# Tuning a minibinder against an actinomycete DUF4259 protein

The starting design is a 76-residue minibinder that lays two helices across an acidic face of its target, a DUF4259 domain-containing protein from Actinomycetes. Every structure and outcome here is a prediction, with no affinity measurement behind it.

Target sequence: MGAWDFGPFDNDSAADWCGDLQDAEPARRVELIRDTLTAVLHEGEYLDSHEGSAAVAAAAVIASQLPSGSPLTSAYAPDFLTGGGTLDIPADLPALALRALDRVAGDDSEWRDLWEDGLPKALTALQPVREALRSAAG

Starting binder: DEEESDESKRRKLSKLERSLEIYRDTGERLEAMIEEFEASDGDDDSSDEYQRLKRKYFNNLWIIRLKIRVIEKLKQ

Co-folded model of the target and the binder:
């Protein structure tokens, strides 16, 4: 995973995915987010940590764009968002992101397993993201 | 980590080894694309696309190395 802290953007896989989102055509960014979330939900076997980390970053991006969320401040988040850009979040994405987070944080997940003793801190770091998403989904 | 059944470990290993093969294949394709850029004449530059391919290749290599370590640890 290549993690240096517990936040959604504090690992190599998340940073790489944020680069992909930054480099994507603006009109395709929401599609990339949706594809990232659906990939982890489609995985019926042991979920790869690279895909899991990307989905966590995607969920955090969505949350940052909601009235219930907070702006992104990580140096590893996509530059266009930390520089004041926005995304129009389709109404179904908050619920989709919550489902993806449940899958990534659940059983049969390399993302979950690689944290070992650090898992409680990683899950705690996700709580603000989950709270923002819940408010928008419900 | 919770104690796992032999069946659960076997399923995880099978999936990890299949994933490793996919990342190895991806690495070969990225390497070929990079070699083609490097063999190109002129000012195919340096360019955002070349740097993007290099970044993807090295990230893919780190994933492969991680997979190998995870597989070996799970076999222990």
């Amino acid at each position: 995973m290549g993690a240096w802290d517990f936040g959604p953007f504090d690992n190599d896989s998340a940073a790489d995915w944020c680069g992909d989102l930054q480099d994507a055509e603006p009109a395709r960014r929401v599609e990339l987010i949706r594809d990232t979330l659906t990939a982890v939900l489609h995985e019926g076997e042991y979920l790869d940590s690279h895909e899991g980390s990307a989905a966590v970053a995607a969920a955090a991006v969505i949350a940052s764009q909601l009235p219930s969320g907070s702006p992104l401040t990580s140096a590893y988040a996509p530059d266009f968002l930390t520089g004041g850009g926005t995304l129009d979040i389709p109404a179904d994405l908050p619920a989709l992101a919550l489902r993806a987070l449940d899958r990534v944080a659940g059983d049969d997940s390399e993302w979950r397993d690689l944290w070992e003793d650090g898992l409680p801190k990683a899950l705690t770091a996700l709580q603000p993201v989950r709270e923002a998403l819940r408010s928008a989904a419900g | 980590d919770e104690e796992e059944s032999d069946e659960s470990k076997r399923r995880k290993l099978s999936k990890l080894e299949r994933s490793l093969e996919i990342y190895r294949d991806t690495g070969e394709r990225l390497e070929a694309m990079i070699e083609e850029f490097e063999a190109s004449d002129g000012d195919d530059d340096s360019s955002d696309e070349y740097q993007r391919l290099k970044r993807k290749y090295f990230n893919n290599l780190w994933i492969i190395r991680l997979k190998i370590r995870v597989i070996e640890k799970l076999k222990q």

On binder helix 1, Lys12, Lys15 and Leu16 gather around the target's loop residue Tyr46. Lys12, Lys15 and Arg18 form salt bridges to target Asp113, Glu43 and Glu45, respectively, and Tyr23 hydrogen-bonds to target Asp48.

On helix 2, Arg55, Lys56 and Asn59 meet target Asp16, while Ile63 and Leu66 rest against target His50 and Leu114. Lys67 bridges target Asp48 and Glu110, and Lys73 pairs with target Glu116.

Each variant is built on and compared with the reference, the best design so far, which is initially this one.

## 1. K12Y and K73Y

The calculation strongly disfavors this variant. In the reference, binder Lys12 lies against target Tyr46 and pairs with Asp113, while binder Lys73 pairs with Glu116. Tyrosine cannot form either salt bridge, which may explain why no reliable binding mode emerges.

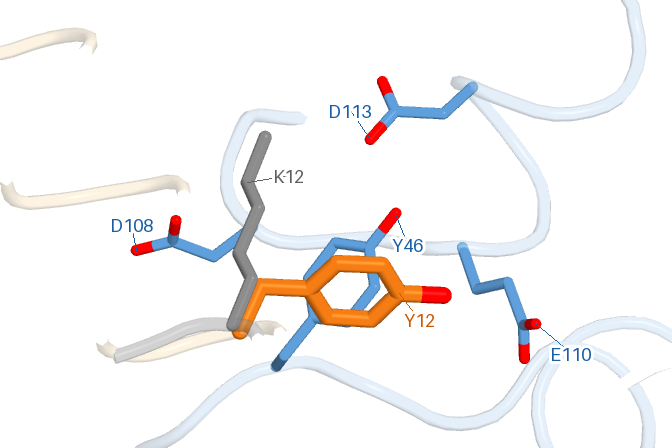
K12Y overlaid on the reference pose, with the old side chain in gray, the new one in orange, and target Tyr46, Asp108, Glu110 and Asp113 in blue. Only one of the repeated predictions is pictured each time, with dashes for its possible hydrogen bonds; the text follows the consensus of the predictions, so the two can differ.

## 2. K56N and L66F

This pair is also heavily disfavored. Binder Lys56 bridges target Asp16 and Asp20, whereas the shorter, neutral Asn56 makes no lasting contact. Binder Phe66 keeps leucine's contact with target Leu114 and extends to Glu110 and Asp113.

The binder shifts, gaining a few contacts but losing the Lys12 salt bridge and the packing of Ile63 on target His50. Its Glu4 also comes near the like-charged target Asp108. A larger side chain can thus touch more of the target in a poorer design.

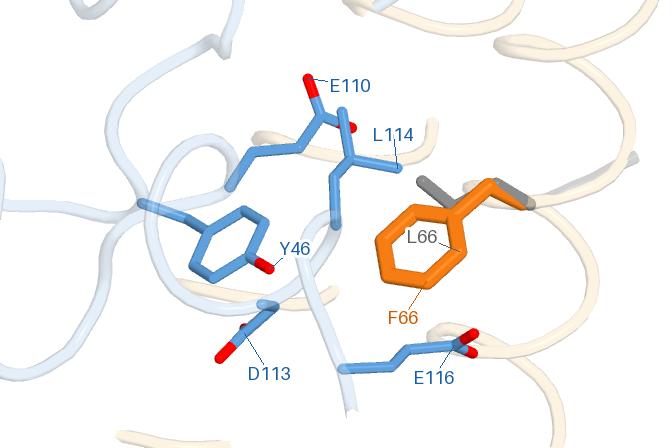
L66F near target Tyr46, Glu110, Asp113, Leu114 and Glu116, with the old binder overlaid on the new pose.

## 3. K12I and V70T

These mutations are disfavored by a wide margin, and the binder's placement becomes uncertain. Isoleucine offers a hydrocarbon surface but cannot replace the salt bridge from binder Lys12 to target Asp113. Binder Val70 only grazes target Glu110 and Leu114, so the lost charge seems the likelier cause, though threonine may contribute.

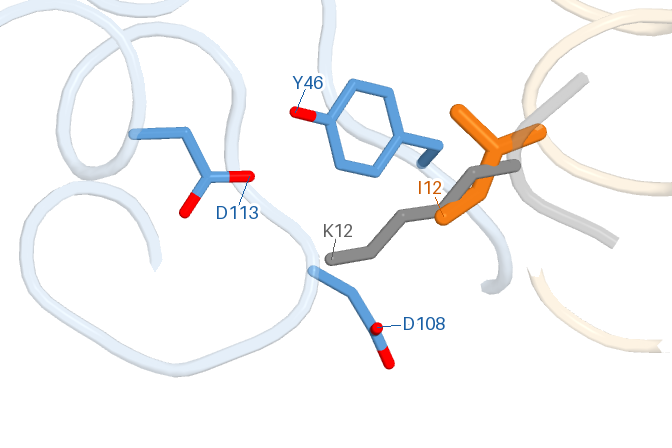
K12I beside target Tyr46, Asp108 and Asp113.

## 4. K12W and Y23N

Again the calculation comes down firmly against the variant, finding no dependable pose. Tryptophan removes the charge that binder Lys12 presents to target Asp113. Asparagine can hydrogen-bond, but may be too short to reach target Asp48 as binder Tyr23 does.

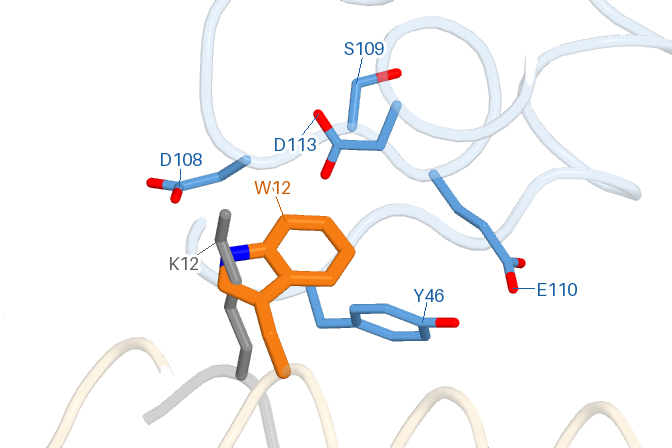
K12W among target Tyr46, Asp108, Ser109, Glu110 and Asp113.

## 5. K15Y and K67T

The result is strongly disfavored. Binder Lys15 pairs with target Glu43, lies along Glu45 and Tyr46, and hydrogen-bonds to the Tyr46 backbone. Binder Lys67 links target Asp48 and Glu110. Neutralizing both lysines plausibly loosens both helices, and no clear pose is predicted.

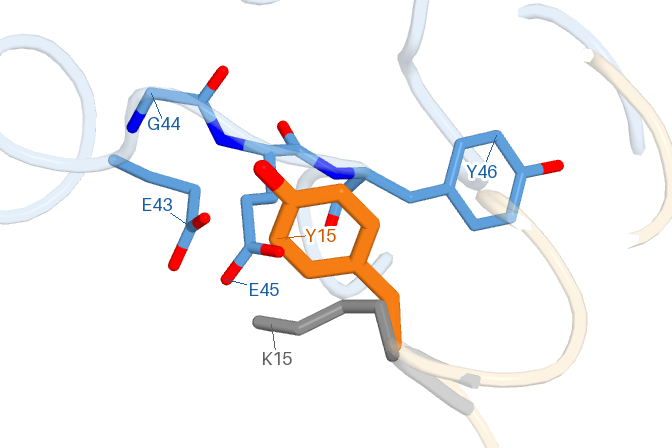
K15Y overlaid on the reference pose beside target Glu43, Gly44, Glu45 and Tyr46.

## 6. R55L and K73E

The calculation sharply disfavors this combination and cannot place it reliably. Leucine gives up the salt bridge from binder Arg55 to target Asp16. Glutamate reverses the charge of binder Lys73, probably turning attraction to target Glu116 into repulsion.

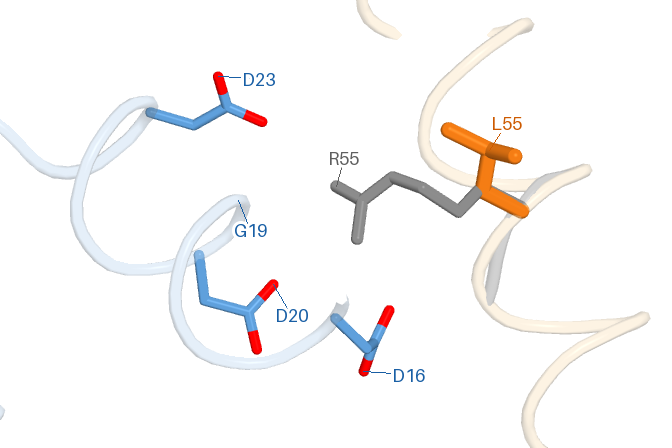
R55L overlaid on the reference pose near target Asp16, Gly19, Asp20 and Asp23.

## 7. K15Y and N59F

With this partner too, K15Y is greatly disfavored. Besides removing binder Lys15's charge near target Glu43, the variant replaces Asn59, which hydrogen-bonds to target Asp16, with a ring that cannot do so. Phenylalanine seems ill suited to such polar surroundings, but without a trustworthy pose the cause remains open.

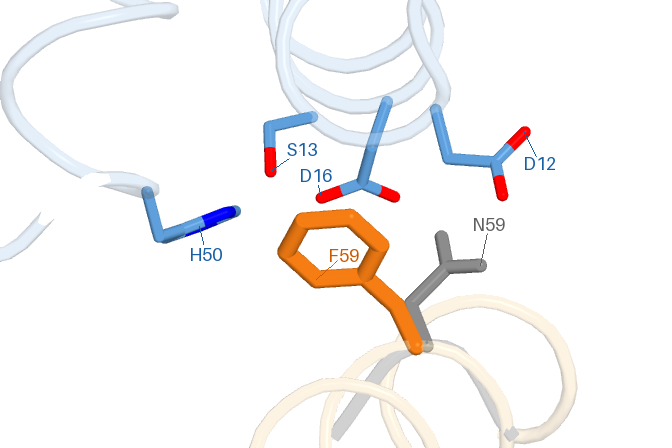
N59F overlaid on the reference pose near target Asp12, Ser13, Asp16 and His50.

## 8. R52K and R55A

This variant is strongly disfavored and has no settled pose. Binder Arg52 only brushes target Asp23, and lysine preserves its charge. Alanine, by contrast, removes both the reach and the charge with which binder Arg55 engages target Asp16, making it the more probable culprit.

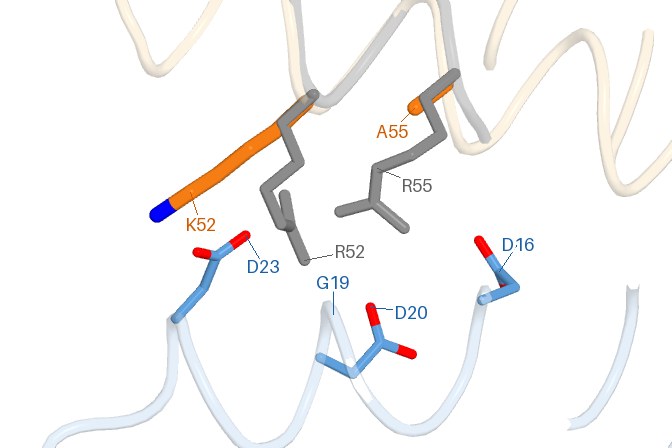
R55A and R52K overlaid on the reference pose near target Asp16, Gly19, Asp20 and Asp23.

## 9. L16M and N59D

Though modest in shape, these changes are heavily disfavored. Methionine keeps a hydrophobic side chain where binder Leu16 touches target Tyr46. Aspartate, however, swaps binder Asn59's hydrogen-bond donor for a negative charge next to target Asp16. Repulsion could account for the absence of a convincing pose.

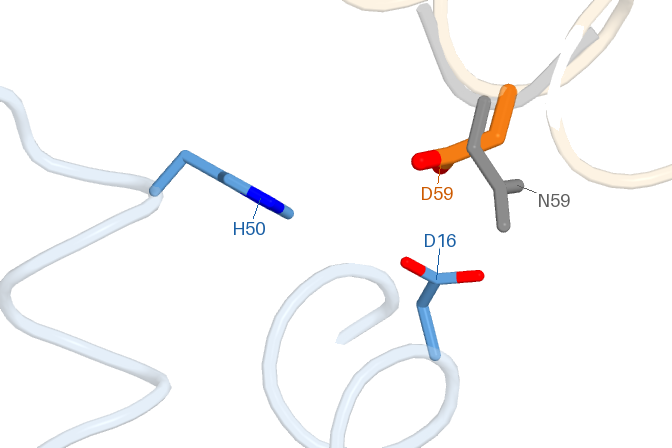
N59D overlaid on the reference pose beside target Asp16 and His50.

## 10. K15W and R55N

The calculation disfavors this pair, though less severely. Binder Trp15 keeps the hydrogen bond to the target's Tyr46 backbone and lies against Tyr46, Asp48 and Glu110, but lysine's salt bridge to Glu43 is gone. Binder Asn55 lets go of target Asp16, and binder Leu16 leaves Tyr46. Although binder Arg52 now pairs with target Asp23, the gains apparently do not cover the losses.

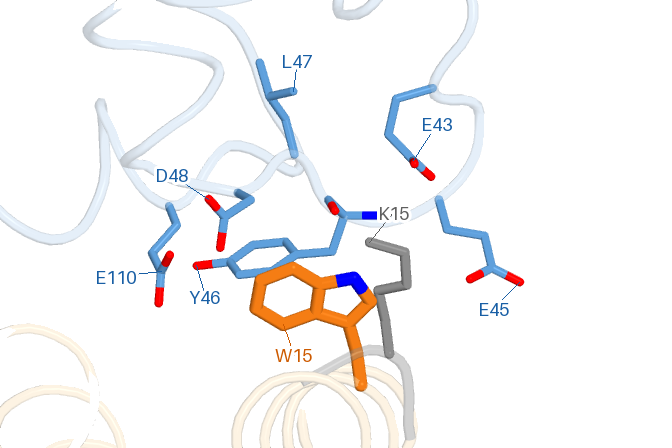
K15W with target Glu43, Glu45, Tyr46, Leu47, Asp48 and Glu110.

## 11. R18D and V70H

This variant is favored by the calculation and becomes the reference. Where binder Val70 hardly reaches the target, His70 nestles against Tyr46, Glu110 and Leu114 and hydrogen-bonds to Glu110. Its polar ring seems to suit this mix of hydrophobic and acidic neighbors.

Binder Asp18 loses arginine's salt bridge to target Glu45, and binder Lys15 stops touching that glutamate. The histidine probably outweighs these losses, but both mutations are carried forward.

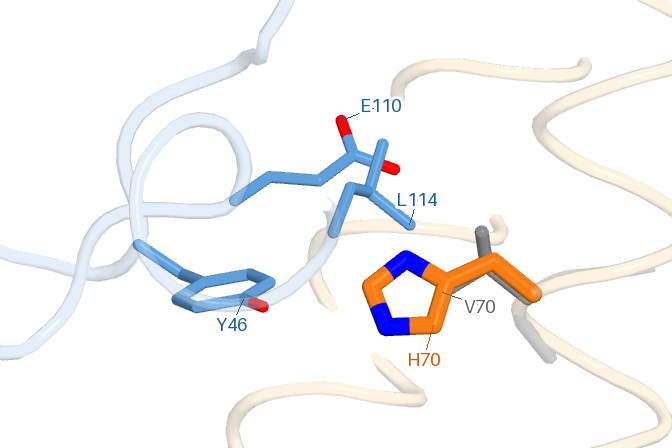
V70H with target Tyr46, Glu110 and Leu114.

## 12. Y23K and K73N

Against the new reference, this pair is disfavored. Binder Lys23 might be expected to pair with target Asp48, yet it rests on His50 instead, giving up tyrosine's hydrogen bond and packing with the aspartate. Binder Asn73 loses hold of target Glu116. Adding positive charge is no guarantee of a salt bridge.

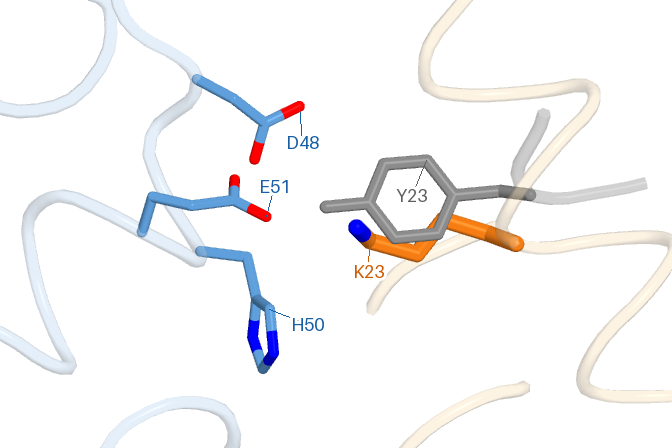
Y23K near target Asp48, His50 and Glu51.

## 13. I63K and K67Q

The calculation disfavors these mutations by a large margin and yields no reliable pose. Lysine replaces binder Ile63 against target His50, while glutamine cannot keep binder Lys67's salt bridges to target Asp48 and Glu110. Net charge is unchanged, suggesting that its placement matters.

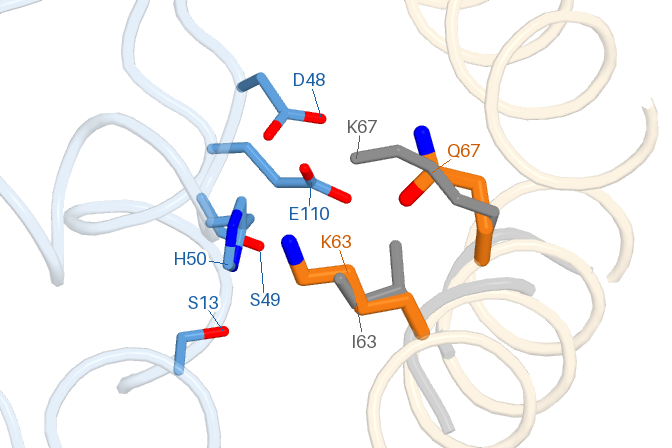
I63K and K67Q overlaid on the reference pose near target Ser13, Asp48, Ser49, His50 and Glu110.

## 14. K12E and Y23F

Here the variant is strongly disfavored, with its position on the target unresolved. Binder Glu12 would face target Asp113 with a like charge, and Phe23 lacks the hydroxyl that bonds to target Asp48. Every replacement of Lys12 so far has fared badly, though always alongside another mutation.

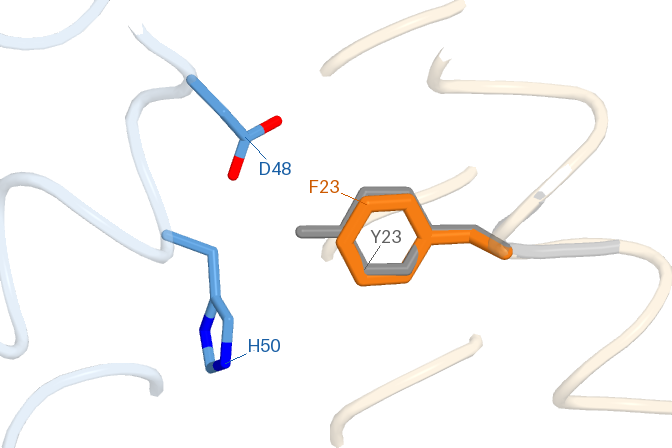
Y23F overlaid on the reference pose beside target Asp48 and His50.

## 15. K15Q and K56H

This combination is greatly disfavored. Binder Lys15 pairs with target Glu43, and Lys56 with Asp16 and Asp20. Glutamine is neutral and histidine usually so, and no firm pose remains, hinting that polarity alone cannot stand in for these charges.

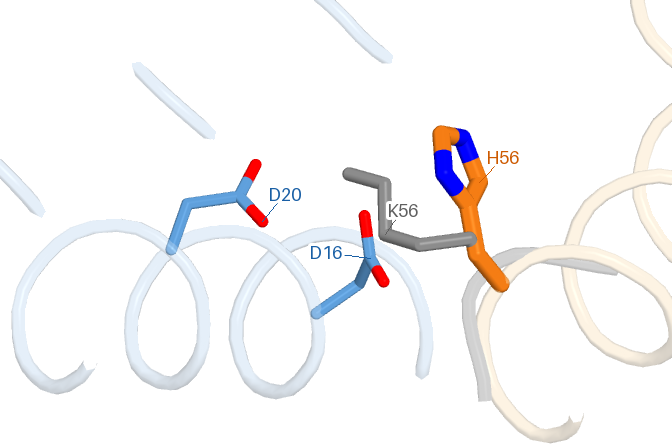
K56H overlaid on the reference pose near target Asp16 and Asp20.

## 16. D18R and I63Q

The calculation favors this variant, which takes over as the reference and keeps His70. Restoring binder Arg18 recovers the salt bridge to target Glu45, while binder Lys15 regains contact with Glu45 and its hydrogen bond to the Tyr46 backbone.

Binder Gln63 retains isoleucine's packing on target His50 and adds hydrogen bonds to His50 and Ser13. An amide appears well matched to this polar spot, although the gain cannot be divided between the two mutations.

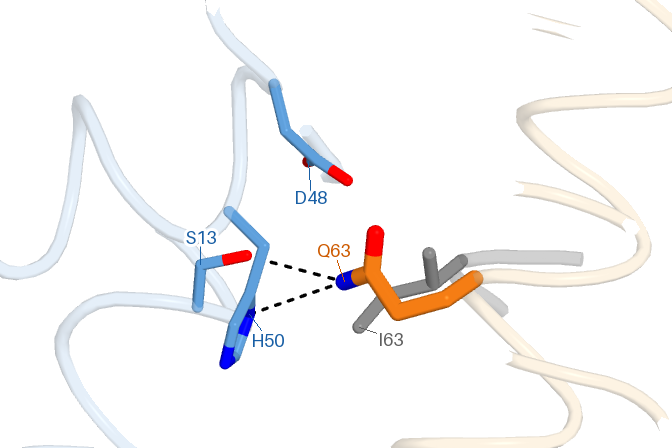
I63Q with target Ser13, Asp48 and His50.

## 17. K15V and K73R

These changes are heavily disfavored and leave the pose in doubt. Arginine keeps the charge facing target Glu116. Valine, short and nonpolar, can reproduce neither binder Lys15's salt bridge to target Glu43 nor its side-chain hydrogen bonding, so it is the stronger suspect.

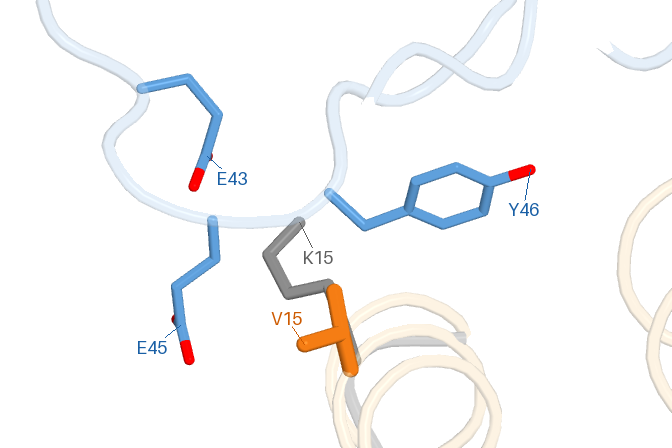
K15V overlaid on the reference pose beside target Glu43, Glu45 and Tyr46.

## 18. Y23R and N59R

The two arginines are disfavored. Binder Arg23 merely skims target His50, abandoning tyrosine's contacts with Asp48. Binder Arg59 lies against target Ala15 and Asp16 without forming a salt bridge, and nearby Arg55 loses its bonds to Asp16, perhaps through crowding. New links from binder Ser19 to target Asp48 and from Arg52 to Asp23 do not appear to compensate.

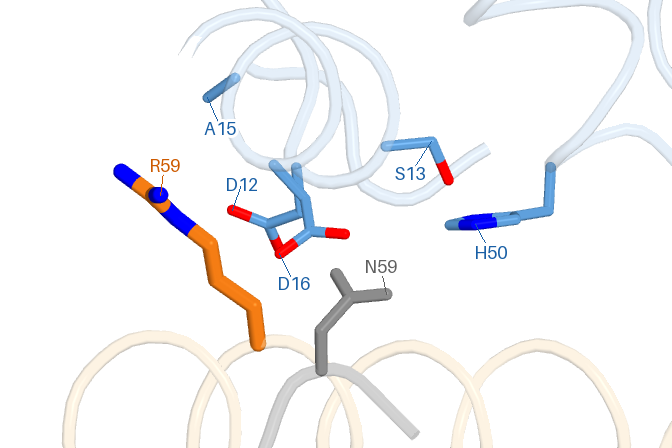
N59R near target Asp12, Ser13, Ala15, Asp16 and His50.

## 19. D48A and K73R

The calculation has no real preference here, so the reference stays. The binder's own residue 48 makes no stable target contact as aspartate or alanine, and binder Arg73 preserves the salt bridge to target Glu116. This tolerance of K73R supports the inference that K15V caused the drop in variant 17.

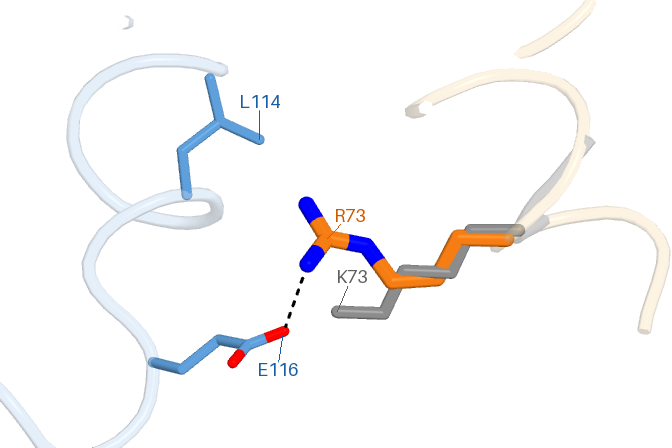
K73R beside target Leu114 and Glu116.

## The resulting design

The best design is variant 16, which the calculation strongly favors over the start and places with confidence.

Final binder: DEEESDESKRRKLSKLERSLEIYRDTGERLEAMIEEFEASDGDDDSSDEYQRLKRKYFNNLWQIRLKIRHIEKLKQ

With Arg18 restored, only I63Q and V70H remain, and neither was tested alone. In the modelled complex, binder Arg55 now also reaches target Gly19, Asp20 and Asp23, and binder Trp62 touches target Gly2.

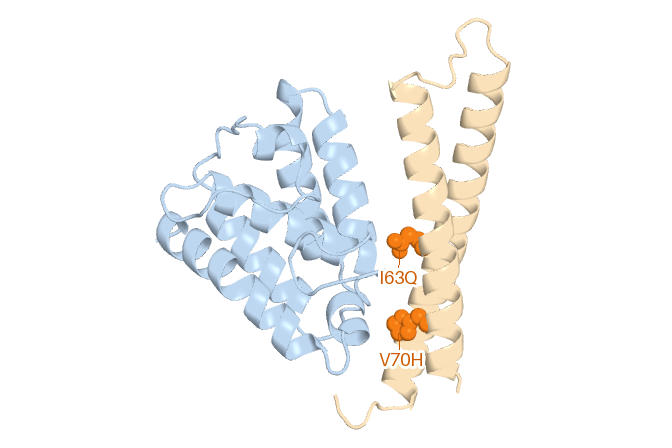
The final complex, with the target in pale blue, the binder in pale orange, and side chains that differ from the start as orange spheres.

## What this target wants from a binder

The predictions favor long, positive side chains placed opposite particular target acids: binder Lys12 at Asp113, Lys15 at Glu43, Arg55 and Lys56 at Asp16 and Asp20, and Lys67 at Asp48 and Glu110. Either lysine or arginine serves at binder position 73, facing target Glu116. Binder Arg18 pairs with target Glu45 in the best design, but its loss can be offset.

Between these charges, the calculation prefers residues that both pack and hydrogen-bond: binder Tyr23 at target Asp48, Gln63 at Ser13 and His50, and His70 at Tyr46, Glu110 and Leu114. The best design also keeps binder Leu16 and Leu66 against target Tyr46 and Leu114, and a compact, neutral Asn59 beside Asp16.

As far as paired mutations can show, the predictions argue against neutralizing or reversing the charges at binder positions 12, 15, 55, 56, 67 and 73, placing an acid or a bulky residue at 59, or trading Tyr23 for extra positive charge.